Designing a minibinder for Endonuclease V

The target is Endonuclease V from Burkholderiales: MILITDVCYSGDSACAAGVIFESWESNVVIERLTAKVDGLTSYIPGKFYLRELPCILELLKHVEYPLECIVVDGYVTLGADERPGLGMRLWQHLDGKVPVIGVAKTKFLGTPEDAEILRGDSSKPLFVTAAGIDLESAKNNIIKMSGKFRIPDLIKAADRLSRDPADL

The starting binder: QKFAGIRFEGLKTAPDYLAAIAKVGNLIYSSELAFRLLDAVEKIEKNPNDPKVLKKVEADIKKIIKEDQ

All structures and binding effects described here are inferred by computation, and none has been observed experimentally.

Step 1. Q: The starting binder is the first parent sequence, the best design so far. Its Asp39, in helix 2, rests against target Phe108 and hydrogen-bonds to the backbone of target Leu109. What does valine in place of Asp39 do? A: The predicted effect is strongly negative, and no reliable binding arrangement emerges. Valine's side chain cannot hydrogen-bond, which probably costs the binder an anchor on this target loop.

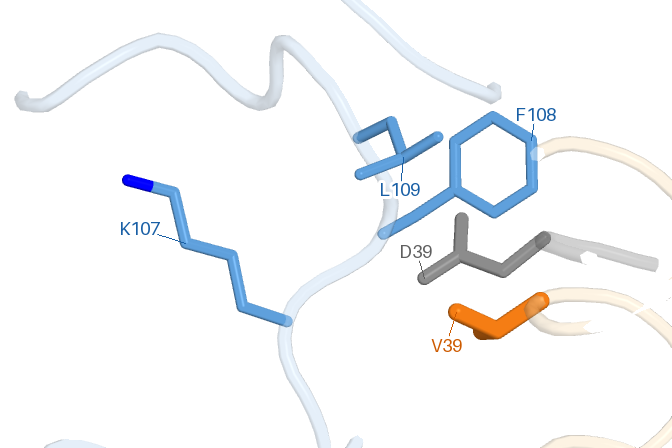
Valine in place of binder Asp39 near target Lys107, Phe108 and Leu109, with the old side chain gray, the new one orange and target residues blue. In every panel, a dashed line is a polar contact in that particular model; some don't hold up in repeat predictions, and the text doesn't count them.

Step 2. Q: What about phenylalanine in place of Tyr29, with glutamate in place of Lys46? In the binder's loop, Tyr29 contacts target Cys8 and Arg163 and pairs backbones with target Tyr9. Binder Lys46, in helix 2, grazes target Leu109. A: Computed binding goes down sharply, leaving the binder's placement uncertain. Either the lost hydroxyl or the reversed charge could be responsible.

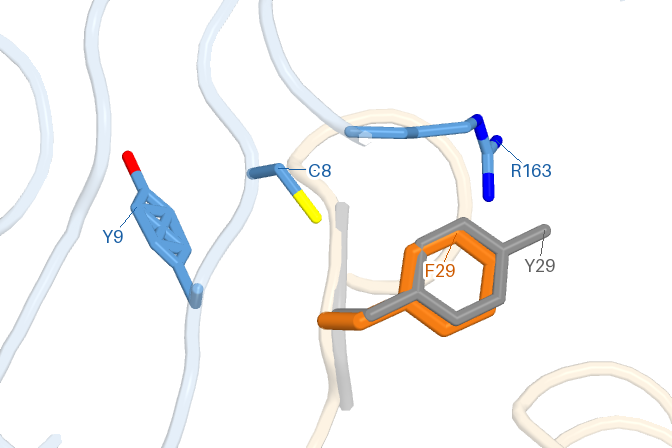
Phenylalanine in place of binder Tyr29, with target Cys8, Tyr9 and Arg163.

Step 3. Q: Binder Ile21, in helix 1, contacts target Pro45, while Ser31, in helix 2, touches target Phe48 and hydrogen-bonds to target Glu52. How do leucine in place of Ile21 and methionine in place of Ser31 fare? A: They are predicted to destabilize the complex. Leu21 only brushes target Tyr43. Met31 lies against target Phe48, Glu52 and Leu86 but lacks the hydrogen bond, so the added bulk may not repay what the pair gives up.

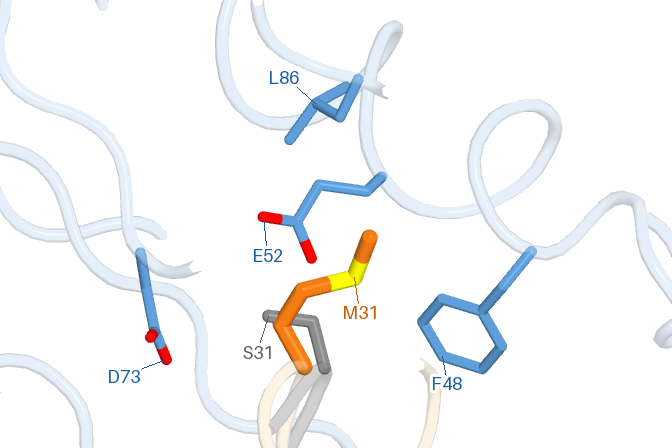
Methionine in place of binder Ser31, with target Phe48, Glu52, Asp73 and Leu86.

Step 4. Q: Binder Leu38, in helix 2, sits against target Gly46, Leu78 and Phe108. What follows from aspartate in place of Leu38? A: The predicted effect is strongly positive, and this design becomes the parent sequence. Asp38 hydrogen-bonds to target Tyr43 and to the backbone of target Gly46, Lys47 and Phe48. This loop likely offers backbone NH groups that suit a carboxylate, an opportunity leucine cannot use. Elsewhere, binder Ile21 gains contact with target Tyr43, and binder Gly25 forms a backbone hydrogen bond to target Arg51.

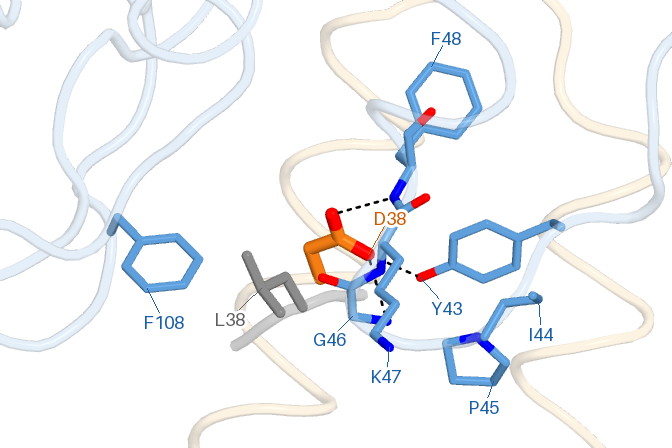
Aspartate in place of binder Leu38, with target Tyr43 through Phe48, and Phe108.

Step 5. Q: What happens with tyrosine in place of Gly25 and phenylalanine in place of Tyr29? Binder Gly25, in helix 1, bonds through its backbone to target Arg51, and Tyr29 meets target Cys8 and Tyr9. A: The design is expected to be a much weaker binder, and cannot be placed with confidence. A ring may not fit where glycine sits, though the missing hydroxyl at position 29, shared with step 2, could also matter.

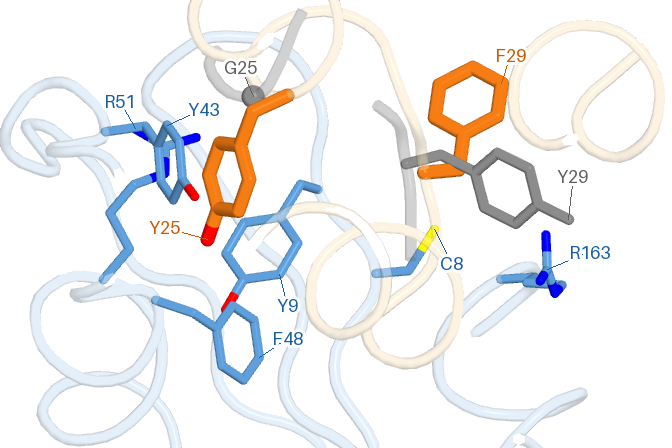
Tyrosine in place of binder Gly25 and phenylalanine in place of Tyr29, with target Cys8, Tyr9, Tyr43, Phe48, Arg51 and Arg163.

Step 6. Q: Binder Phe35, in helix 2, contacts target Tyr75 and Thr106 through Phe108, while Asp38 bonds to the target's Tyr43–Phe48 loop. What comes of leucine in place of Phe35 and valine in place of Asp38? A: Computed binding drops steeply. Leu35 keeps only target Tyr75, and Val38 touches target Gly46 and Phe108 without hydrogen bonding. Given step 4, the lost carboxylate is the likelier cause, although neither substitution is tested alone.

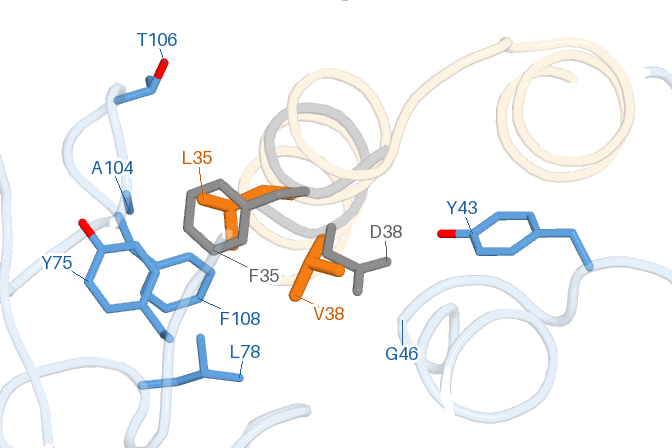
Leucine in place of binder Phe35 and valine in place of Asp38, with target Tyr43, Gly46, Tyr75, Thr106 and Phe108.

Step 7. Q: Binder Ile21 leans on target Tyr43. What is the effect of phenylalanine in place of Ile21? A: The predicted effect is negative. Phe21 makes only glancing contact with that tyrosine, and the bond from binder Gly25 to target Arg51 disappears. The rigid ring apparently fits this spot less well than isoleucine.

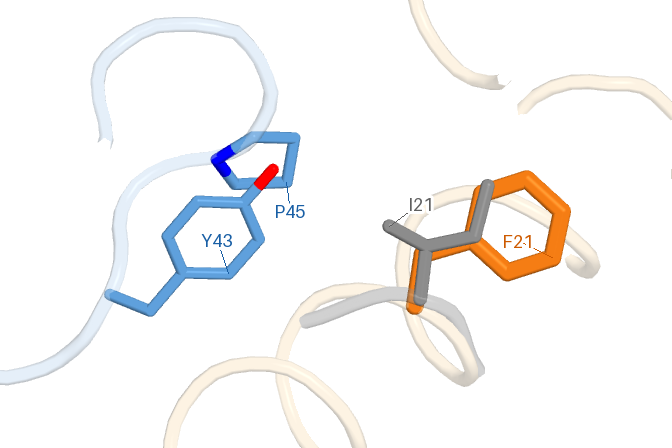
Phenylalanine in place of binder Ile21, with target Tyr43 and Pro45.

Step 8. Q: Binder Ala22, in helix 1, touches target Pro45, and the binder's loop residue Ile28 skims target Tyr9. How does the design respond to leucine in place of each? A: The pair is predicted to destabilize the complex greatly. Leu28 still skims target Tyr9. Leu22 reaches target Tyr43 as well as Pro45, but binder Ile21 and Gly25 lose their contacts with target Tyr43 and Arg51. The larger residue at 22 may push helix 1 out of position.

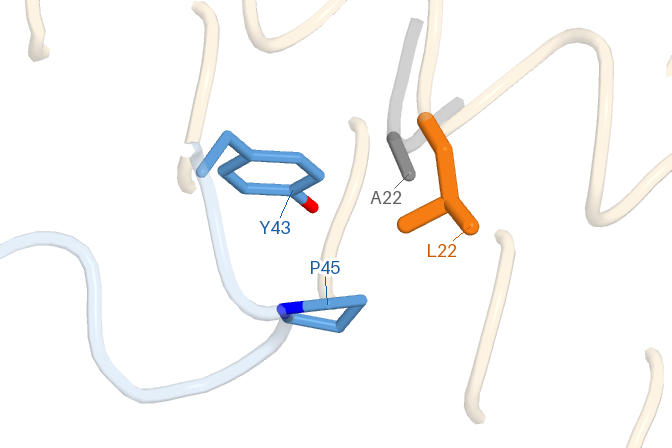
Leucine in place of binder Ala22, with target Tyr43 and Pro45.

Step 9. Q: What if phenylalanine in place of Ile21 comes with tyrosine in place of Lys43? Binder Ile21 contacts target Tyr43, and binder Lys43, in helix 2, hardly reaches target Leu109. A: Computed binding goes down. The new tyrosine settles against target Leu109, but Phe21 again only grazes target Tyr43. The added contact seems insufficient to offset the penalty seen in step 7.

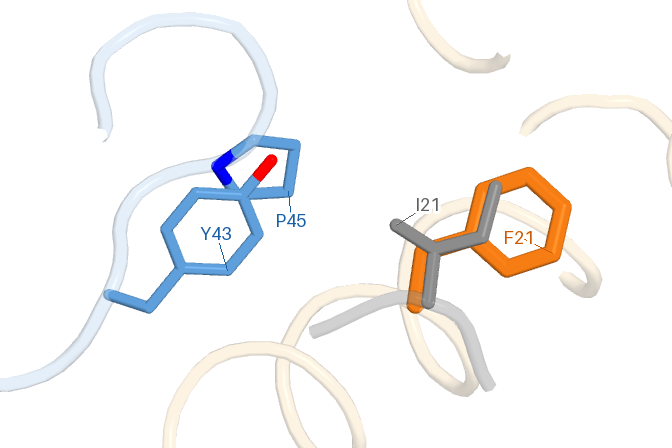
Phenylalanine in place of binder Ile21, shown with target Tyr43 and Pro45.

Step 10. Q: Binder Leu18, in helix 1, brushes target Pro45, and Glu32, in helix 2, lies against target Lys105. What do alanine in place of Leu18 and glutamine in place of Glu32 bring? A: This is expected to be a weaker binder. Ala18 stays marginal, and Gln32 adds a hydrogen bond to the backbone of target Lys105, but binder Phe35 leaves target Tyr75 and Phe108. Losing the charge near a lysine, or leucine's support of the fold, might explain the result.

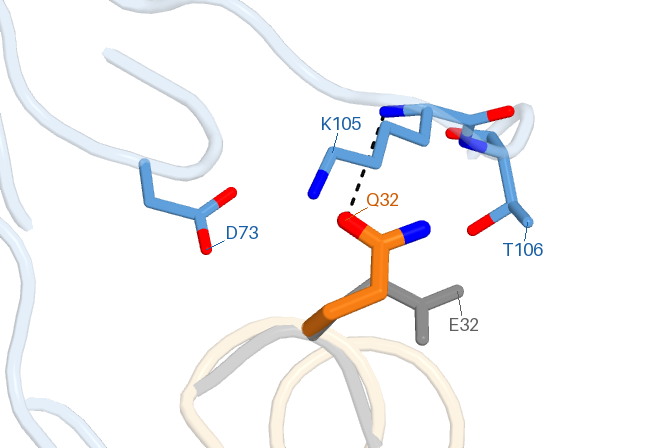
Glutamine in place of binder Glu32, with target Asp73, Lys105 and Thr106.

Step 11. Q: How does methionine in place of Ile21 combine with valine in place of Asp38? Both original binder residues meet target Tyr43, and Asp38 also bonds to the target backbone from Gly46 to Phe48. A: The predicted effect is severely negative, with no dependable model of the complex. As in step 6, valine cannot supply those hydrogen bonds, a plausible cause, though methionine may contribute.

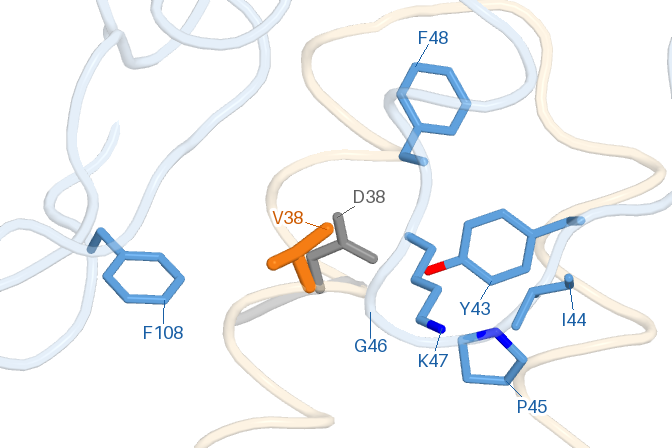
Valine in place of binder Asp38, with target Tyr43 through Phe48, and Phe108.

Step 12. Q: Binder Asn26, in helix 1, touches target Ser42 and hydrogen-bonds to the backbone of target Tyr43. What does leucine in place of Asn26 do? A: It is predicted to destabilize the complex. Leu26 lies only loosely beside target Gly11, Ser42, Tyr43 and Arg51. Leucine is similar in size to asparagine but nonpolar, suggesting that the amide's hydrogen bond is what counts.

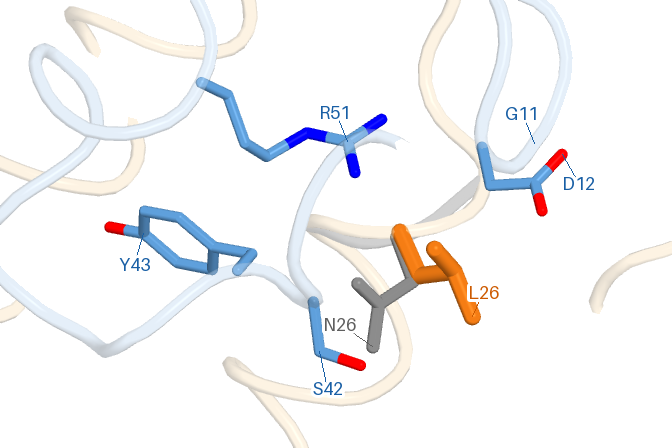
Leucine in place of binder Asn26, with target Gly11, Ser42, Tyr43 and Arg51.

Step 13. Q: What results from valine in place of Gly25 and leucine in place of Ile28? Binder Gly25 has its backbone bond to target Arg51, and Ile28 lightly touches target Tyr9. A: Computed binding falls a long way. Leu28 remains peripheral. Val25 presses against target Tyr43 and Phe48, while the Arg51 bond vanishes and binder Ile21 and Ala22 part from target Tyr43 and Pro45. Together with step 5, this suggests little room for a side chain at 25.

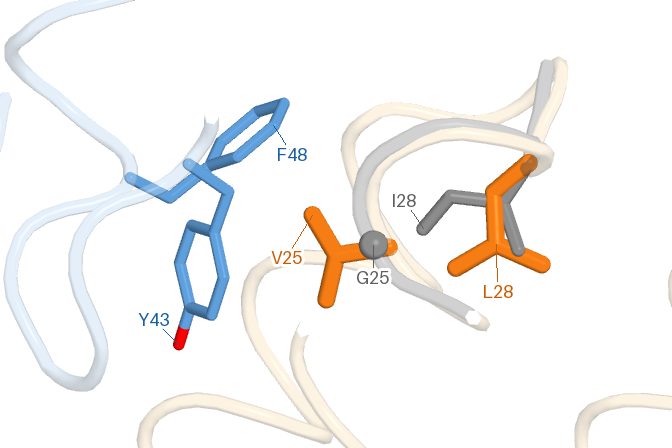
Valine in place of binder Gly25 and leucine in place of Ile28, with target Tyr43 and Phe48.

Step 14. Q: Binder Ile28 grazes target Tyr9, and Asp38 bonds to the target's Tyr43–Phe48 loop. What about leucine in place of Ile28 with glutamate in place of Asp38? A: Computed binding is essentially unchanged, and the parent sequence stays. Glu38 reproduces aspartate's hydrogen bonds, so the carboxylate appears to matter more than its reach. Leu28 still grazes target Tyr9, and its apparent tolerance here points toward positions 22 and 25 as the trouble in steps 8 and 13.

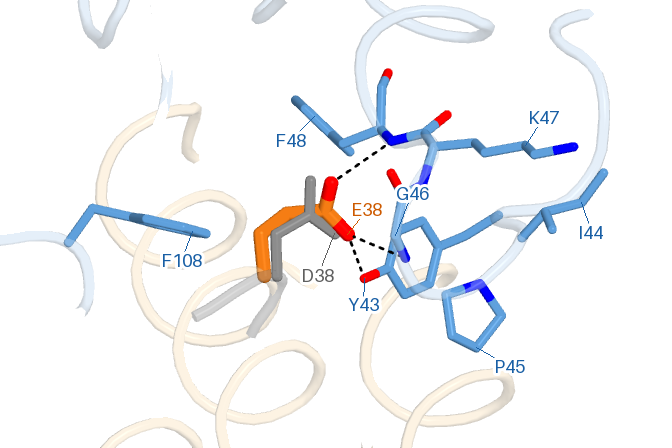
Glutamate in place of binder Asp38, with target Tyr43 through Phe48, and Phe108.

Step 15. Q: Binder Arg36, in helix 2, rests on target Thr106. What is the effect of lysine in place of Arg36? A: The predicted effect is neutral, and the substitution is not kept. Lys36 makes the same contact, so either long, positively charged side chain seems adequate.

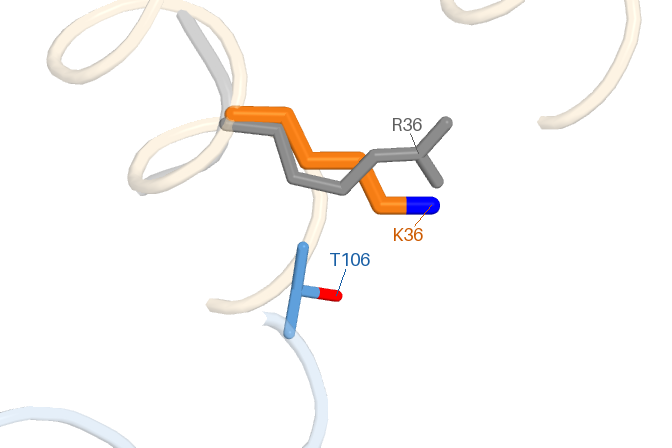
Lysine in place of binder Arg36, with target Thr106.

Step 16. Q: Binder Leu37, in helix 2, sits against target Tyr43. How does tyrosine in place of Leu37 fare? A: The design is expected to be a far weaker binder. Tyr37 scarcely meets target Tyr43, and binder Ile21, Gly25 and Arg36 lose contacts too. The ring may be too large for this position, disturbing both helices.

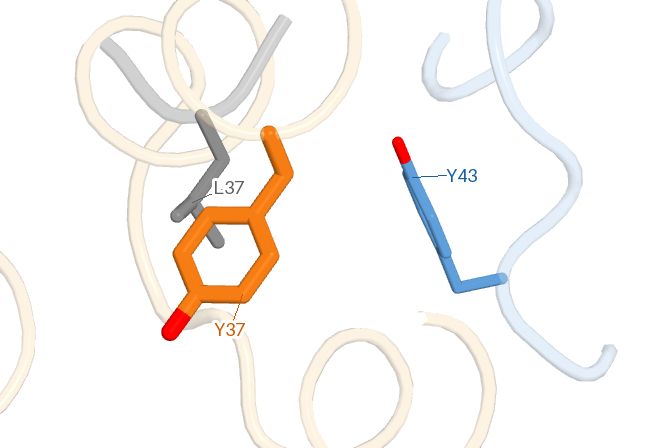
Tyrosine in place of binder Leu37, with target Tyr43.

Step 17. Q: Binder Ile28 skims target Tyr9, while Ala34, in helix 2, contacts target Phe48. What follows from valine in place of Ile28 and glycine in place of Ala34? A: The pair is predicted to stabilize the complex, and both substitutions enter the parent sequence. Val28 now rests on target Phe48, while Gly34 only brushes target Tyr43 and Phe48. Binder Tyr29 and Ser31 gain hydrogen bonds to target Arg163 and Tyr9, respectively, although the bond from binder Gly25 to target Arg51 is lost. Smaller side chains may let the binder seat more snugly, but the credit cannot be divided.

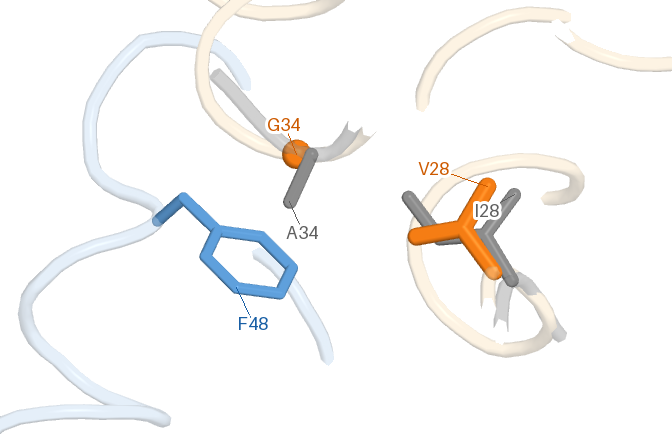
Valine in place of binder Ile28 and glycine in place of Ala34, with target Phe48.

Step 18. Q: Binder Asp39 contacts target Phe108 and bonds to the backbone of target Leu109. What does asparagine in place of Asp39 do? A: Computed binding holds about level, so the parent sequence is retained. Asn39 keeps both interactions and adds a bond to the backbone of target Lys107, while binder Glu32 loses its bond to the target Thr106 backbone. Compared with valine in step 1, this suggests that position 39 needs hydrogen bonding more than charge.

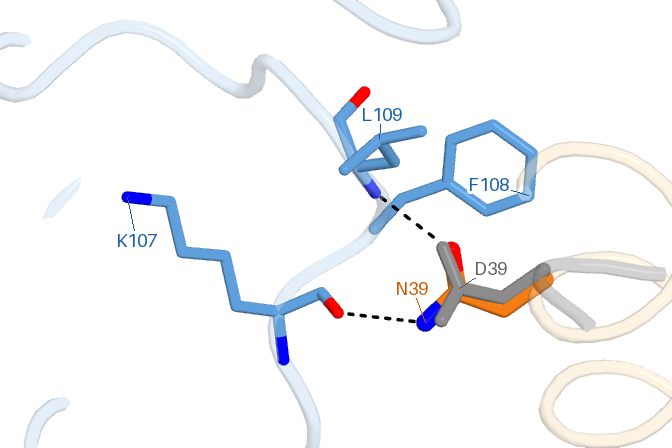
Asparagine in place of binder Asp39, with target Lys107, Phe108 and Leu109.

Step 19. Q: Binder Glu32 bonds to the side chain and backbone of target Thr106 and lies near the like charge of target Asp73. Binder Phe35 touches target Gly74. What comes of aspartate in place of Glu32 and asparagine in place of Phe35? A: The predicted effect is negligible, and neither is carried forward. Asp32 keeps the side-chain bond and avoids the close like charge, while Asn35 only grazes target Asp73, Gly74 and Phe108. Reduced repulsion may balance the lost contacts.

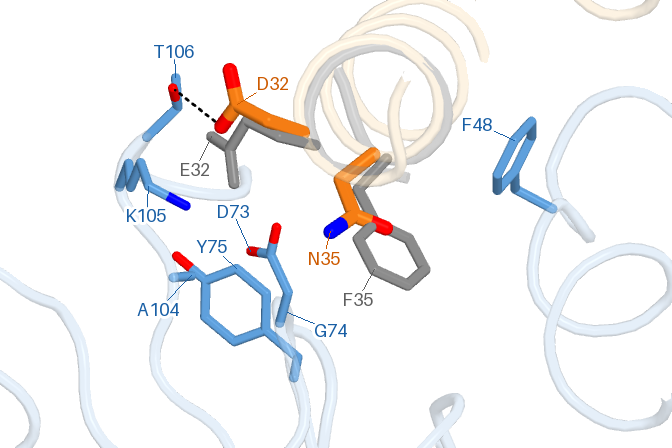
Aspartate in place of binder Glu32 and asparagine in place of Phe35, with target Asp73, Gly74, Thr106 and neighbouring residues.

The best design overall comes from step 17 and carries Val28, Gly34 and Asp38. It is predicted to bind far more strongly than the starting binder, with a confidently modelled interface.

Its sequence: QKFAGIRFEGLKTAPDYLAAIAKVGNLVYSSELGFRLDDAVEKIEKNPNDPKVLKKVEADIKKIIKEDQ

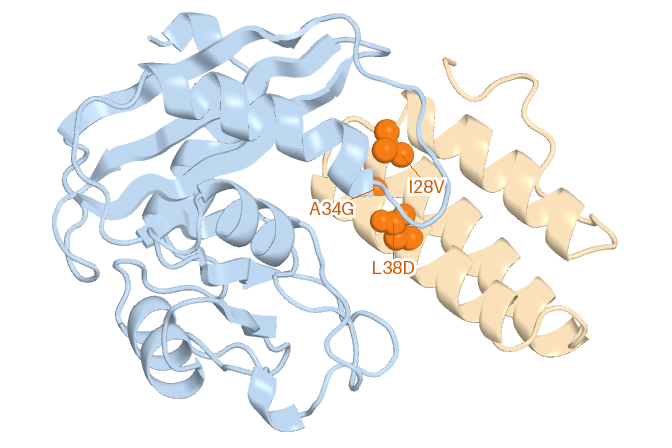
The whole final complex, with the target pale blue, the binder pale orange and the side chains that differ from the start as orange spheres.

Above all, the predictions favor a carboxylate at binder position 38, aspartate or apparently glutamate, to hydrogen-bond with target Tyr43 and the backbone from Gly46 to Phe48. They also favor polar partners for other stretches of target backbone: asparagine at 26 for Tyr43, and aspartate or asparagine at 39 for Leu109.

Around these anchors, the predictions favor modest side chains, with leucine at binder position 37 against target Tyr43, isoleucine at 21, and the pairing of valine at 28 with glycine at 34 near target Phe48. Alanine at 22 and glycine at 25 seem best left small. The final model also uses binder Tyr29 against target Cys8, Tyr9 and Arg163, binder Ser31 against target Tyr9 and Glu52, and an untested salt bridge from binder Glu42 to target Arg83. Position 36 accepts arginine or lysine, and 32 and 35 tolerate a joint change to smaller polar residues.

What the predictions disfavor is trading the hydrogen-bonding side chains at binder positions 26, 38 or 39 for nonpolar ones, or placing aromatic rings at 21 or 37 beside target Tyr43.